# Nanobody variants against the Cat operon transcriptional regulator

The target was the Cat operon transcriptional regulator from Eubacteriales, possibly just one domain of it.

Target sequence: MELKQLEYFRAIVDAGTISGAARDLHMTQPPLSYQIKMLEEELQVPLFLRGKKRITLTEAGKTLYEQAGNLLMLSDLAKREVIKSSQSAFVNISLKKICF

Starting nanobody, numbered sequentially along the chain: QVQLVESGGGLVQAGGSLRLSCAASGSTFSIYAMGWYRQAPGKQREVVATSVNDRLTIYADSVKGRFTISRDNDKNTVDLQMNNLKPEDTADYYCRAQLKRYSSGGYDYWGQGTQVTVSS

Modelled complex:
């Protein structure tokens, strides 16, 4: 399960349609639909109810929506912590050099 | 930037009701989902309810049928009506706003929280 697939899933739910999500992501629909299919195959559950005009979630889809939001948030926080750690070390080194 | 301010917390007896309110200000046009989370002492923060636009609402199983989330996009507010409160609902309650995403990465905004205490 890839973080990019979770972004695509949430973008579809947030937009309410696959076409809206594709526009928001600057993608065409076929690659987006393919990644959702791969995600459903890996999880062995449907995420969307079939035969609906609007995006409608299964119970598994609702669970994944909340879990995906938390996983993506943790991924963003982890990236920021890595960058902040490097910036703190860089700032300290640069200040010592300047004071010479 | 988005700022969130919660209100409506307090002390209530079991079986009672409270209504929490969250007002969003700043660059609110990008907000796509708003919701309520809670954290009891010594526990991890957990989702209570999420409103995704005007058409999709998701509740934690523990609050289904007792709590109702409602959203006013004109006022940029999200409310949580909490009925039939139980001592296990005692927690700090946090508002969360999630922004529409265009690519990998994005930012969530959190309020400072409002305390709910349910006494038996």
């Amino acid at each position: 399960m890839e973080l990019k697939q979770l972004e695509y899933f949430r973008a579809i739910v947030d937009a309410g349609t696959i076409s809206g999500a594709a526009r928001d992501l600057h993608m065409t629909q076929p690659p987006l639909s393919y990644q959702i299919k791969m995600l459903e195959e890996e999880l062995q559950v449907p995420l969307f109810l079939r035969g609906k005009k609007r995006i409608t979630l299964t119970e598994a889809g609702k669970t994944l929506y909340e879990q995906a939001g938390n996983l993506l948030m943790l991924s963003d926080l982890a990236k920021r912590e890595v960058i902040k750690s490097s910036q703190s070390a860089f700032v300290n080194i640069s200040l010592k050099k300047i004071c010479f | 930037q988005v700022q969130l301010v919660e209100s409506g917390g307090g002390l209530v007896q079991a079986g009672g009701s409270l209504r929490l309110s969250c007002a969003a200000s700043g660059s609110t046009f990008s907000i796509y989902a708003m919701g309520w989370y809670r954290q009891a002492p010594g526990k991890q923060r957990e989702v209570v309810a999420t409103s995704v636009n005007d058409r999709l609402t998701i509740y934690a199983d523990s609050v289904k049928g007792r709590f109702t989330i409602s959203r006013d996009n004109d006022k940029n507010t999200v409310d949580l009506q909490m009925n039939n409160l139980k001592p296990e609902d005692t927690a700090d309650y946090y508002c969360r706003a999630q922004l529409k995403r265009y690519s990998s990465g994005g930012y969530d905004y959190w309020g400072q929280g409002t305390q709910v205490t349910v006494s038996s």

All structures and effects on binding described here were computed, not measured.

## A33→L/V52→I/S103→K

In the binder, A33 of CDR1 grazed target Y65, V52 of CDR2 rested against that same tyrosine, and S103 of CDR3 had no stable contact. Predicted binding was weaker, and the variant could not be placed reliably on the target. Two enlarged side chains may have crowded Y65, but no single replacement could be blamed.

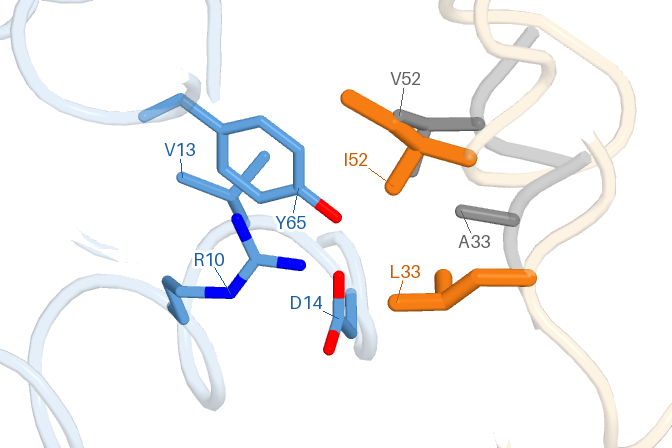
V52→I and A33→L near target V13, D14 and Y65, with old side chains in gray, new ones in orange and target residues in blue. Dashes in these pictures mark polar contacts in a single prediction; the description keeps to bonds found in a majority of the models.

## K100→Y/R101→Y/S104→R

In CDR3, K100 formed a salt bridge with target D24, R101 bridged to target E7 and D76, and S104 had no steady partner. The combination was computed to be unfavorable, with no dependable binding mode. Removing both positive charges from this acidic patch at once may have cost the loop its anchorage.

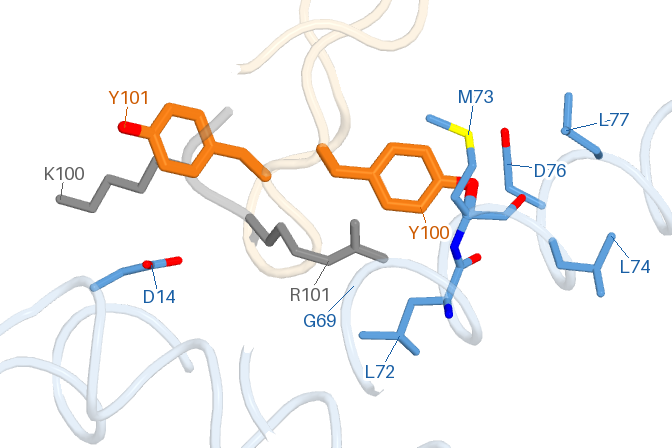
R101→Y and K100→Y, shown with target D14, L72, M73 and D76.

## K100→R/Y102→N

Binder K100 and Y102 both lay against target D24, the lysine also pairing with its charge. This variant came out ahead in the prediction and became the current lead.

R100 formed salt bridges with target E7 and D76 and leaned on L72, while N102 met target L25. In CDR2, V52 reached target V13, and N53 hydrogen-bonded to the backbone of V13 and D14. Some contacts were lost, including the bridge from R101 to target E7. Arginine's broad charged head plausibly suited the acidic patch, although the two replacements were not separated.

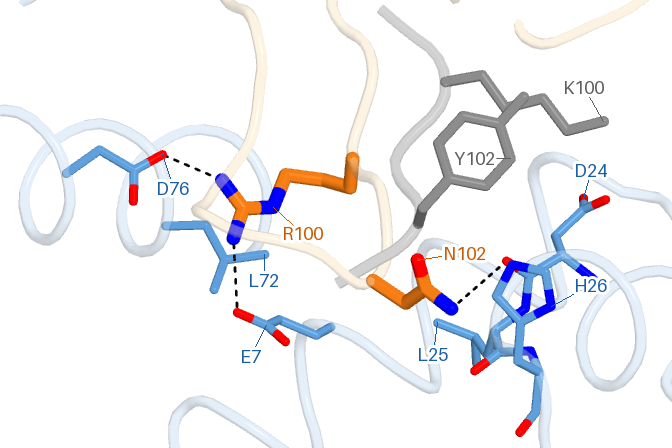
Y102→N and K100→R among target E7, D24, L25, L72 and D76.

## N53→D/R100→K

Binder N53 held the backbone of target V13 and D14, while R100 paired with target E7 and D76. The modelled interaction got weaker. The binder shifted, D53 had no steady contact, and K100 lay against target D14 without the old salt bridges. Unlike asparagine, aspartate cannot donate a side-chain hydrogen bond to a backbone carbonyl, which may explain part of the loss.

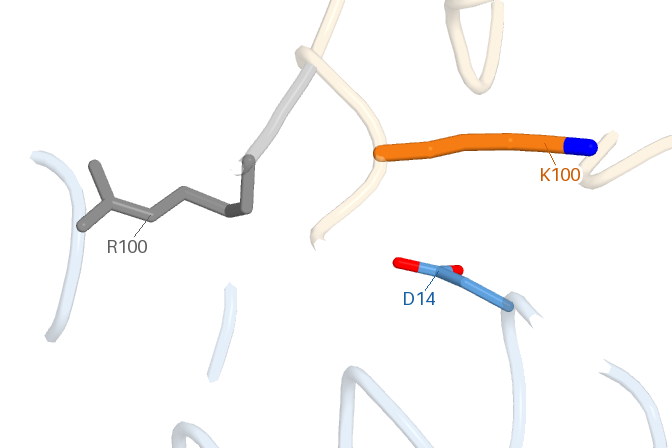
R100→K beside target D14, with the old binder overlaid on the new pose.

## R55→E/L56→N/L99→S

In CDR2, R55 sat against the like-charged target R54, and L56 touched target L57. L99 in CDR3 had no lasting contact. Predicted binding was stronger, and all three replacements were carried forward.

In a shifted pose, E55 formed a salt bridge with target R54. N56 stayed against target L57 and hydrogen-bonded to the backbone of I55 and L57, while S99 remained unengaged. The backbone of binder T57 also bonded to target K62. Turning repulsion into attraction and satisfying a loop's exposed backbone both seem likely contributors.

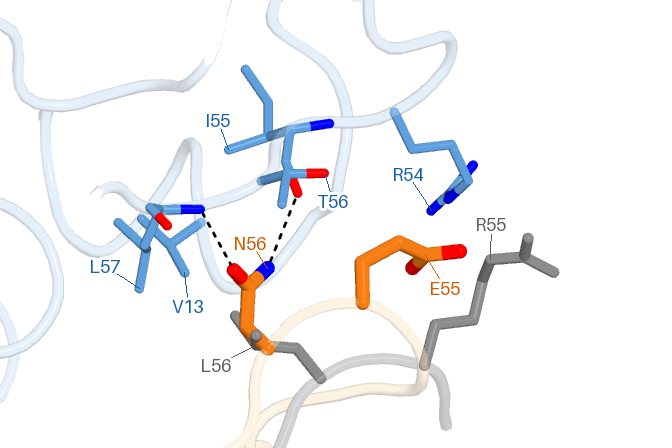
L56→N and R55→E along target R54, I55, T56 and L57.

## A33→R/I58→Y/R101→H

Binder A33 brushed target Y65, I58 in CDR2 nestled against target K62, Y65 and E66, and R101 paired with target E7 and D76 beside L72. The variant fell far behind in the prediction and had no trustworthy pose. Extra bulk near Y65 or the loss of arginine's charge could each have been responsible.

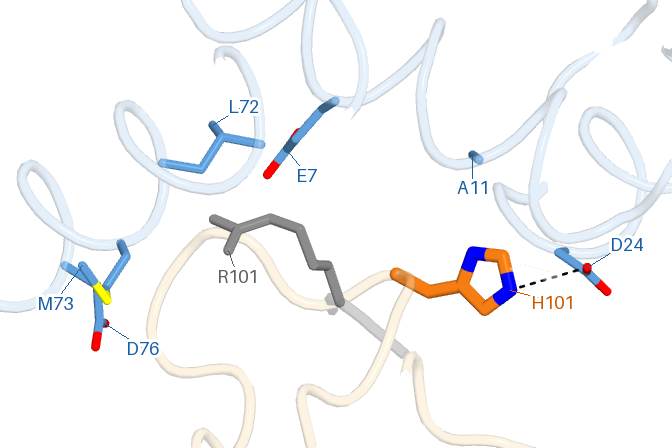
R101→H near target E7, L72 and D76.

## N56→F

Binder N56 touched target L57 and bonded to the backbone of I55 and L57. This single replacement was predicted to weaken binding greatly, leaving the binder's placement uncertain. Phenylalanine is bulkier and cannot make those side-chain hydrogen bonds, so a nearby leucine was apparently not enough to make this a good site for a ring.

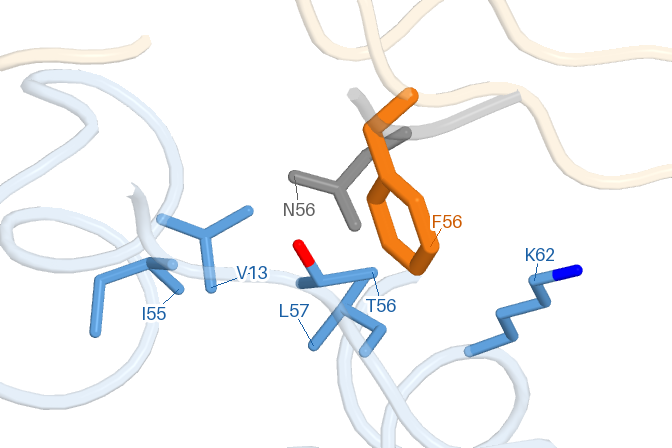
N56→F near target I55 and L57, with the variant overlaid on the earlier design's pose.

## A33→V

Binder A33 made only glancing contact with target Y65. With valine there, the modelled interaction got stronger, and the variant became the current lead.

V33 lightly touched target D14 and Y65. The pose moved, restoring a contact between V52 and target V13 that the previous lead had lost, while Y32, Y37 and R101 gave up contacts with target D14, E66 and E7, respectively. Valine may have improved the seating of the neighboring loops, but the contacts did not clearly explain the gain.

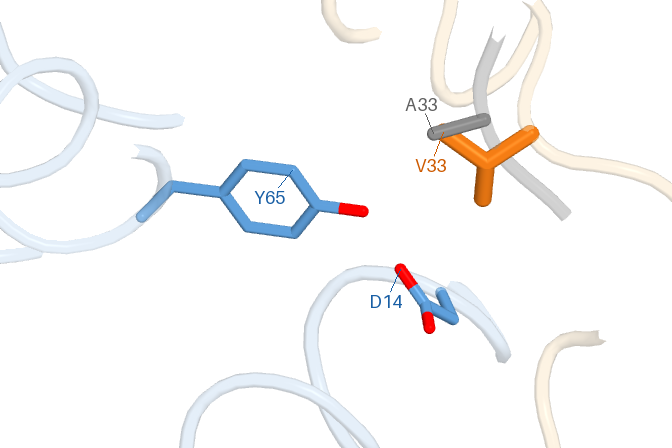
A33→V next to target D14 and Y65.

## N53→D/I58→T/S103→A

Binder N53 bonded to the backbone of target V13, I58 covered target K62, Y65 and E66, and S103 had no regular partner. Predicted binding was far weaker, and no convincing complex emerged. Losing a hydrogen-bond donor at 53 and nonpolar surface at 58 were both plausible causes.

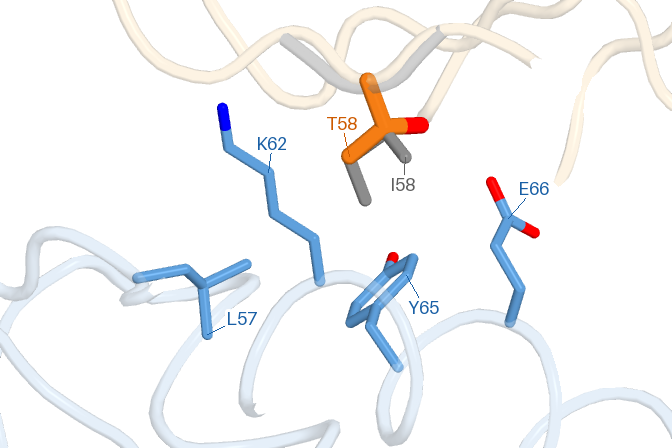
I58→T near target K62, Y65 and E66, with the variant overlaid on the earlier design's pose.

## N53→R

Here only N53, the binder's link to the backbone of target V13, was replaced. The change was computed to be highly unfavorable. In a shifted pose, R53 bonded to the backbone of target D14 instead and touched A15, but it also came close to the positive target R54. Repulsion and excess length probably outweighed the contacts gained elsewhere.

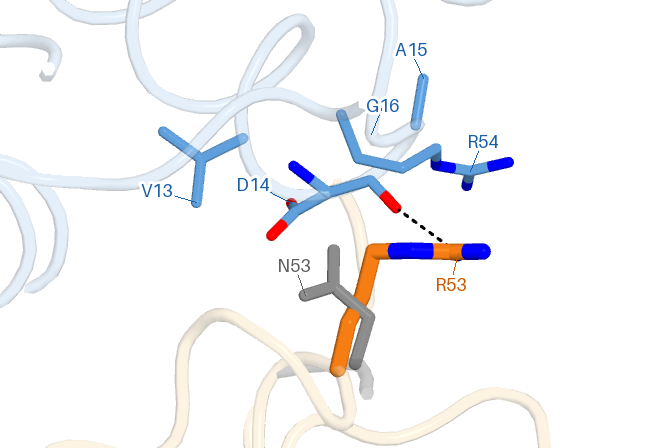
N53→R among target V13, D14, A15 and R54.

## N56→G/R96→L

Binder N56 gripped the backbone of target I55 and L57, whereas R96 in CDR3 only skimmed target M73. The modelled interaction got much weaker, with no reliable docking arrangement. Glycine has no side chain to supply those hydrogen bonds, a likely cost, though the leucine may also have contributed.

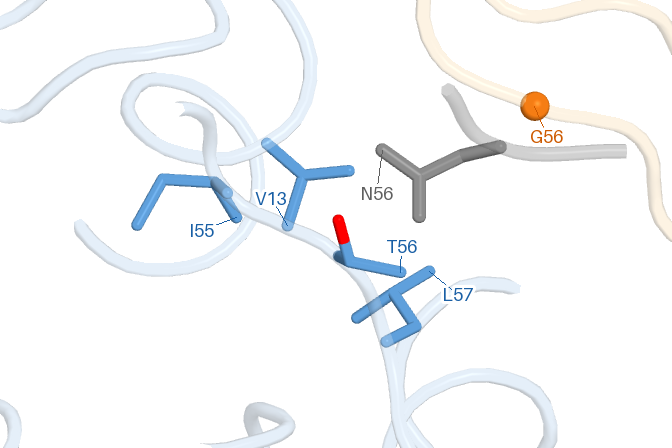
N56→G near target I55 and L57, with the variant overlaid on the earlier design's pose.

## R96→S

Binder R96 had just its faint contact with target M73. The serine variant came out behind in the prediction. S96 found no stable partner, the binder moved, and framework V47 lost touch with target E66. So faint a contact hardly explained the result, and the arginine may have helped position the binder indirectly.

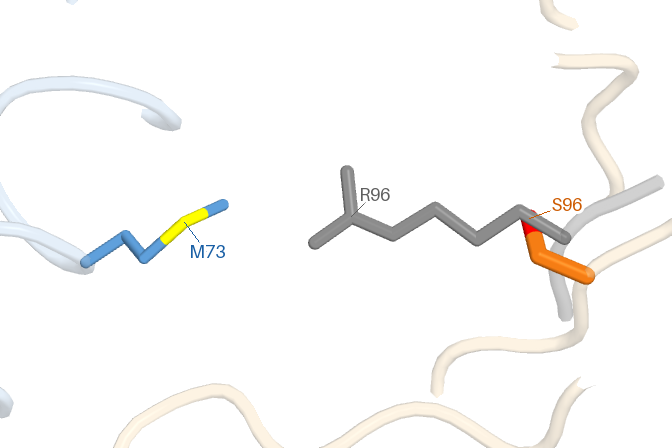
R96→S near target M73.

## N56→F/R100→K

Binder N56 bonded to the backbone of target I55 and L57. In the current lead, R100 lay against target D14 and formed a salt bridge with D24. Together the replacements were predicted to weaken binding sharply.

F56 touched target V13 and L57 without the backbone bonds, and K100 merely grazed target D14. As the pose shifted, T50 and N53 lost their hydrogen bonds to target E66 and V13. Given its effect alone, phenylalanine probably accounted for much of the decline.

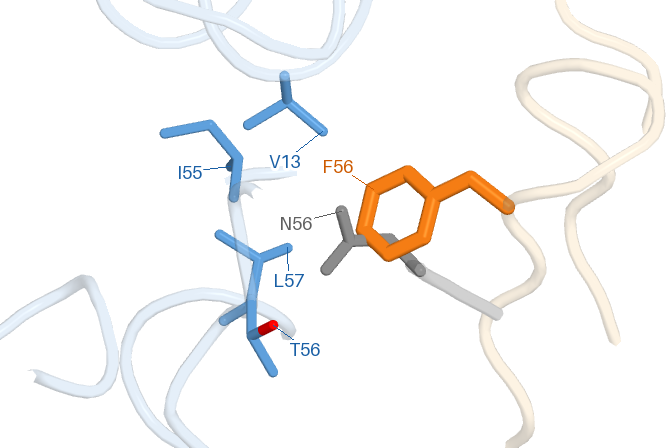
N56→F beside target V13, I55 and L57.

## V52→I/N53→Q/R101→Y

Binder V52 sat against target V13 and Y65, and N53 bonded to the V13 backbone. By now, R101 only brushed target D24. Predicted binding was much weaker.

I52 kept the same partners, Q53 switched to the backbone of target D14, and Y101 settled against target E7 and L72. Meanwhile, T50 lost its bond to target E66, and E55 lost its salt bridge with target R54. The larger residues at 52 and 53 may have pushed CDR2 out of register.

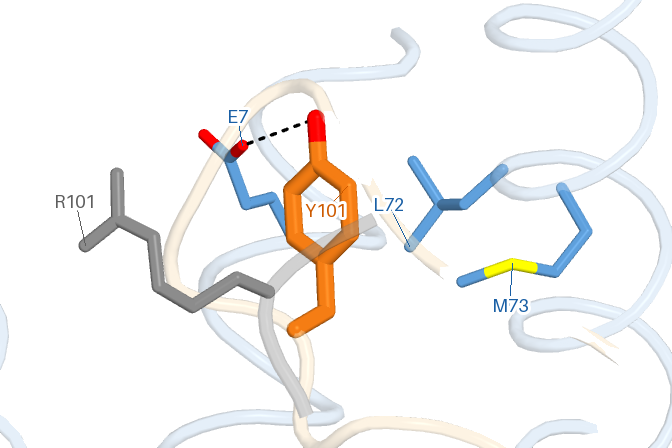
R101→Y near target E7, L72 and M73, with the old binder overlaid on the new pose.

## T50→I/I58→L

In CDR2, T50 hydrogen-bonded to target E66, and I58 rested on target K62, Y65 and E66. This pair was computed to be strongly unfavorable, and its pose was unresolved. Isoleucine lacks threonine's hydroxyl, and leucine branches differently from isoleucine, so either replacement could have spoiled the fit against this helix.

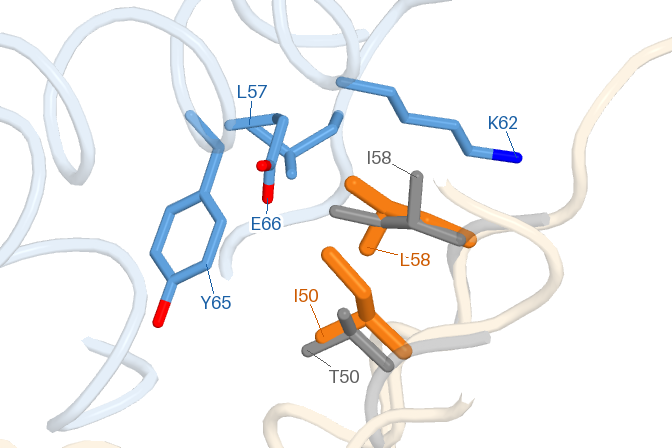
I58→L and T50→I facing target K62, Y65 and E66.

## V52→A

Binder V52 made nonpolar contacts with target V13 and Y65. Trimming it to alanine put the variant far behind in the prediction, without a credible pose. The missing methyl groups probably left a gap between those target side chains.

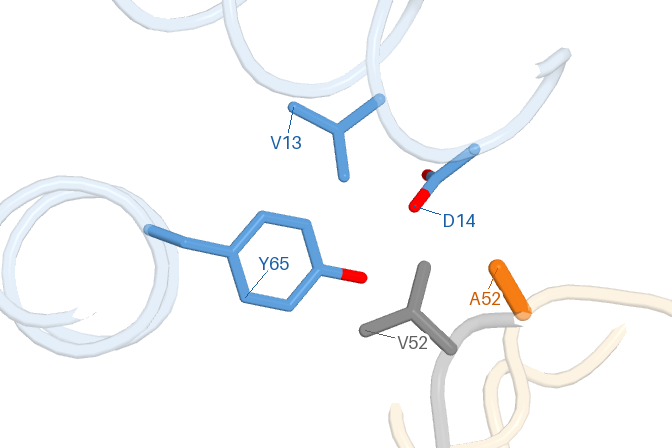
V52→A near target V13 and Y65.

## R101→Y/Y107→S

In CDR3, R101 had only marginal contact with target D24, and Y107 had no steady partner. The replacements were predicted to strengthen binding, and both entered the current lead.

Y101 lay against target E7, R10, A11 and L72 and hydrogen-bonded to E7, while its backbone bonded to target D14. S107 made no stable contact. The tyrosine probably drove the gain by offering both a broad ring and a polar tip, though it was never tested alone. Its earlier appearances had come with the loss of the positive charge at 100 or with changes in CDR2, which may have masked its value.

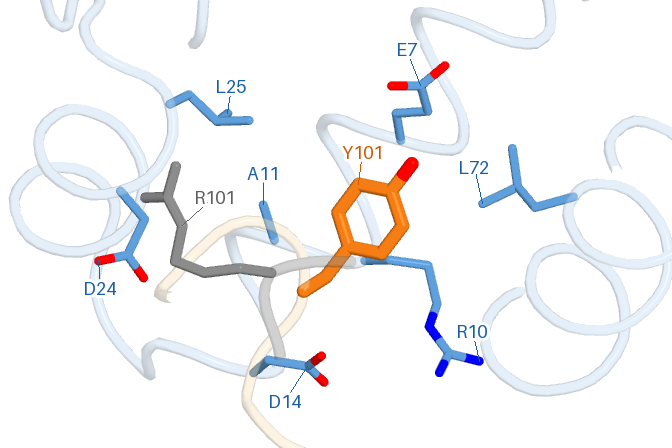
R101→Y among target E7, R10, A11, D14 and L72.

## D54→E/N56→L

Binder D54 in CDR2 had no consistent contact, while N56 still held the backbone of target I55 and L57. The modelled interaction got far weaker. E54 found no partner, and L56 touched target L57 without the hydrogen bonds. The pose shifted, breaking the bond from binder T57 to target K62. Restoring the original leucine probably removed a polar anchor on which the design now depended.

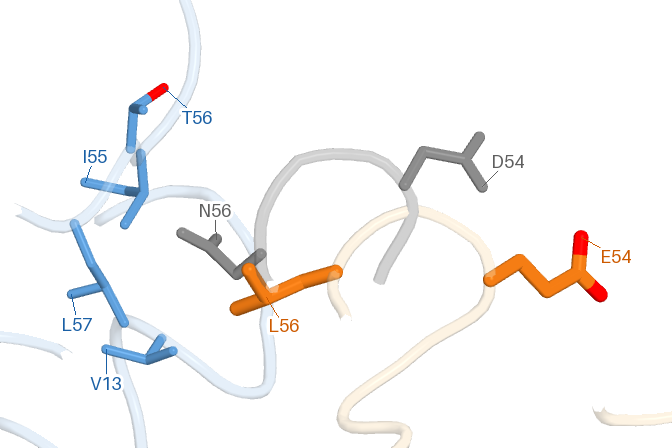
N56→L and D54→E near target V13, I55 and L57.

## N53→L

Binder N53 still bonded to the backbone of target V13. Leucine made predicted binding far weaker and left the complex poorly defined. Its size is close to asparagine's, so losing the polar amide was the likeliest cause.

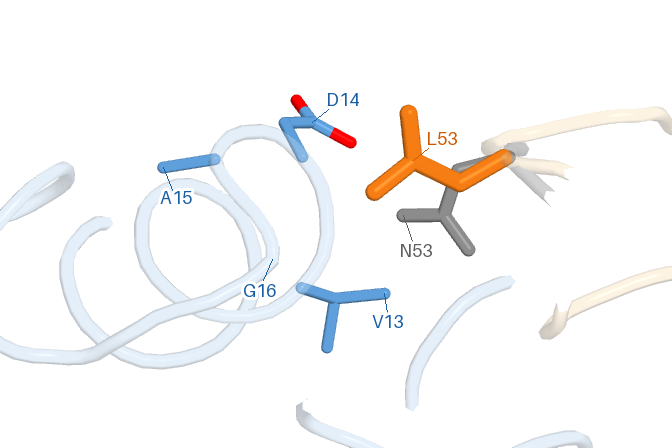
N53→L near target V13, D14 and A15.

## The resulting design and the target's preferences

The best design carried A33→V/R55→E/L56→N/L99→S/K100→R/R101→Y/Y102→N/Y107→S. Its predicted binding was far stronger than that of the starting nanobody, and its interface was modelled with confidence.

Final sequence: QVQLVESGGGLVQAGGSLRLSCAASGSTFSIYVMGWYRQAPGKQREVVATSVNDENTIYADSVKGRFTISRDNDKNTVDLQMNNLKPEDTADYYCRAQSRYNSSGGSDYWGQGTQVTVSS

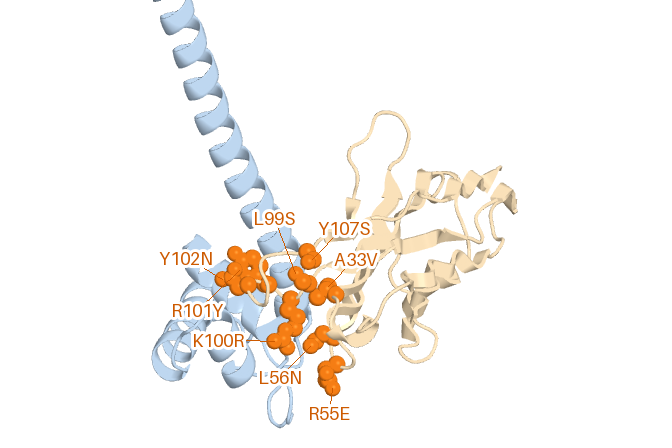
The whole final complex, with the target in pale blue, the binder in pale orange and side chains that differ from the start as orange spheres.

The predictions favored a closely fitted CDR2. Asparagine suited binder positions 53 and 56, bonding to the target backbone at V13 and at I55 and L57. Valine at 52 filled the space by target V13 and Y65, and glutamate at 55 complemented target R54. Along the neighboring target helix, binder T50 offered a hydroxyl to E66, I58 covered K62, Y65 and E66, and framework K64 paired with E59.

In CDR3, the predictions favored arginine at 100, by target D14 and D24, and tyrosine at 101, against target E7, R10, A11 and L72, although both arrived with other replacements. Valine at 33 and arginine at 96 were preferred to alanine and serine, respectively, despite little direct contact.

The predictions argued against positive charge near target R54, against shrinking V52, and against replacing either CDR2 asparagine, even when the substitute made new contacts. Enlarging position 52, altering 50 or 58, and giving up arginine at 100 also fared poorly, but only combined changes tested those choices.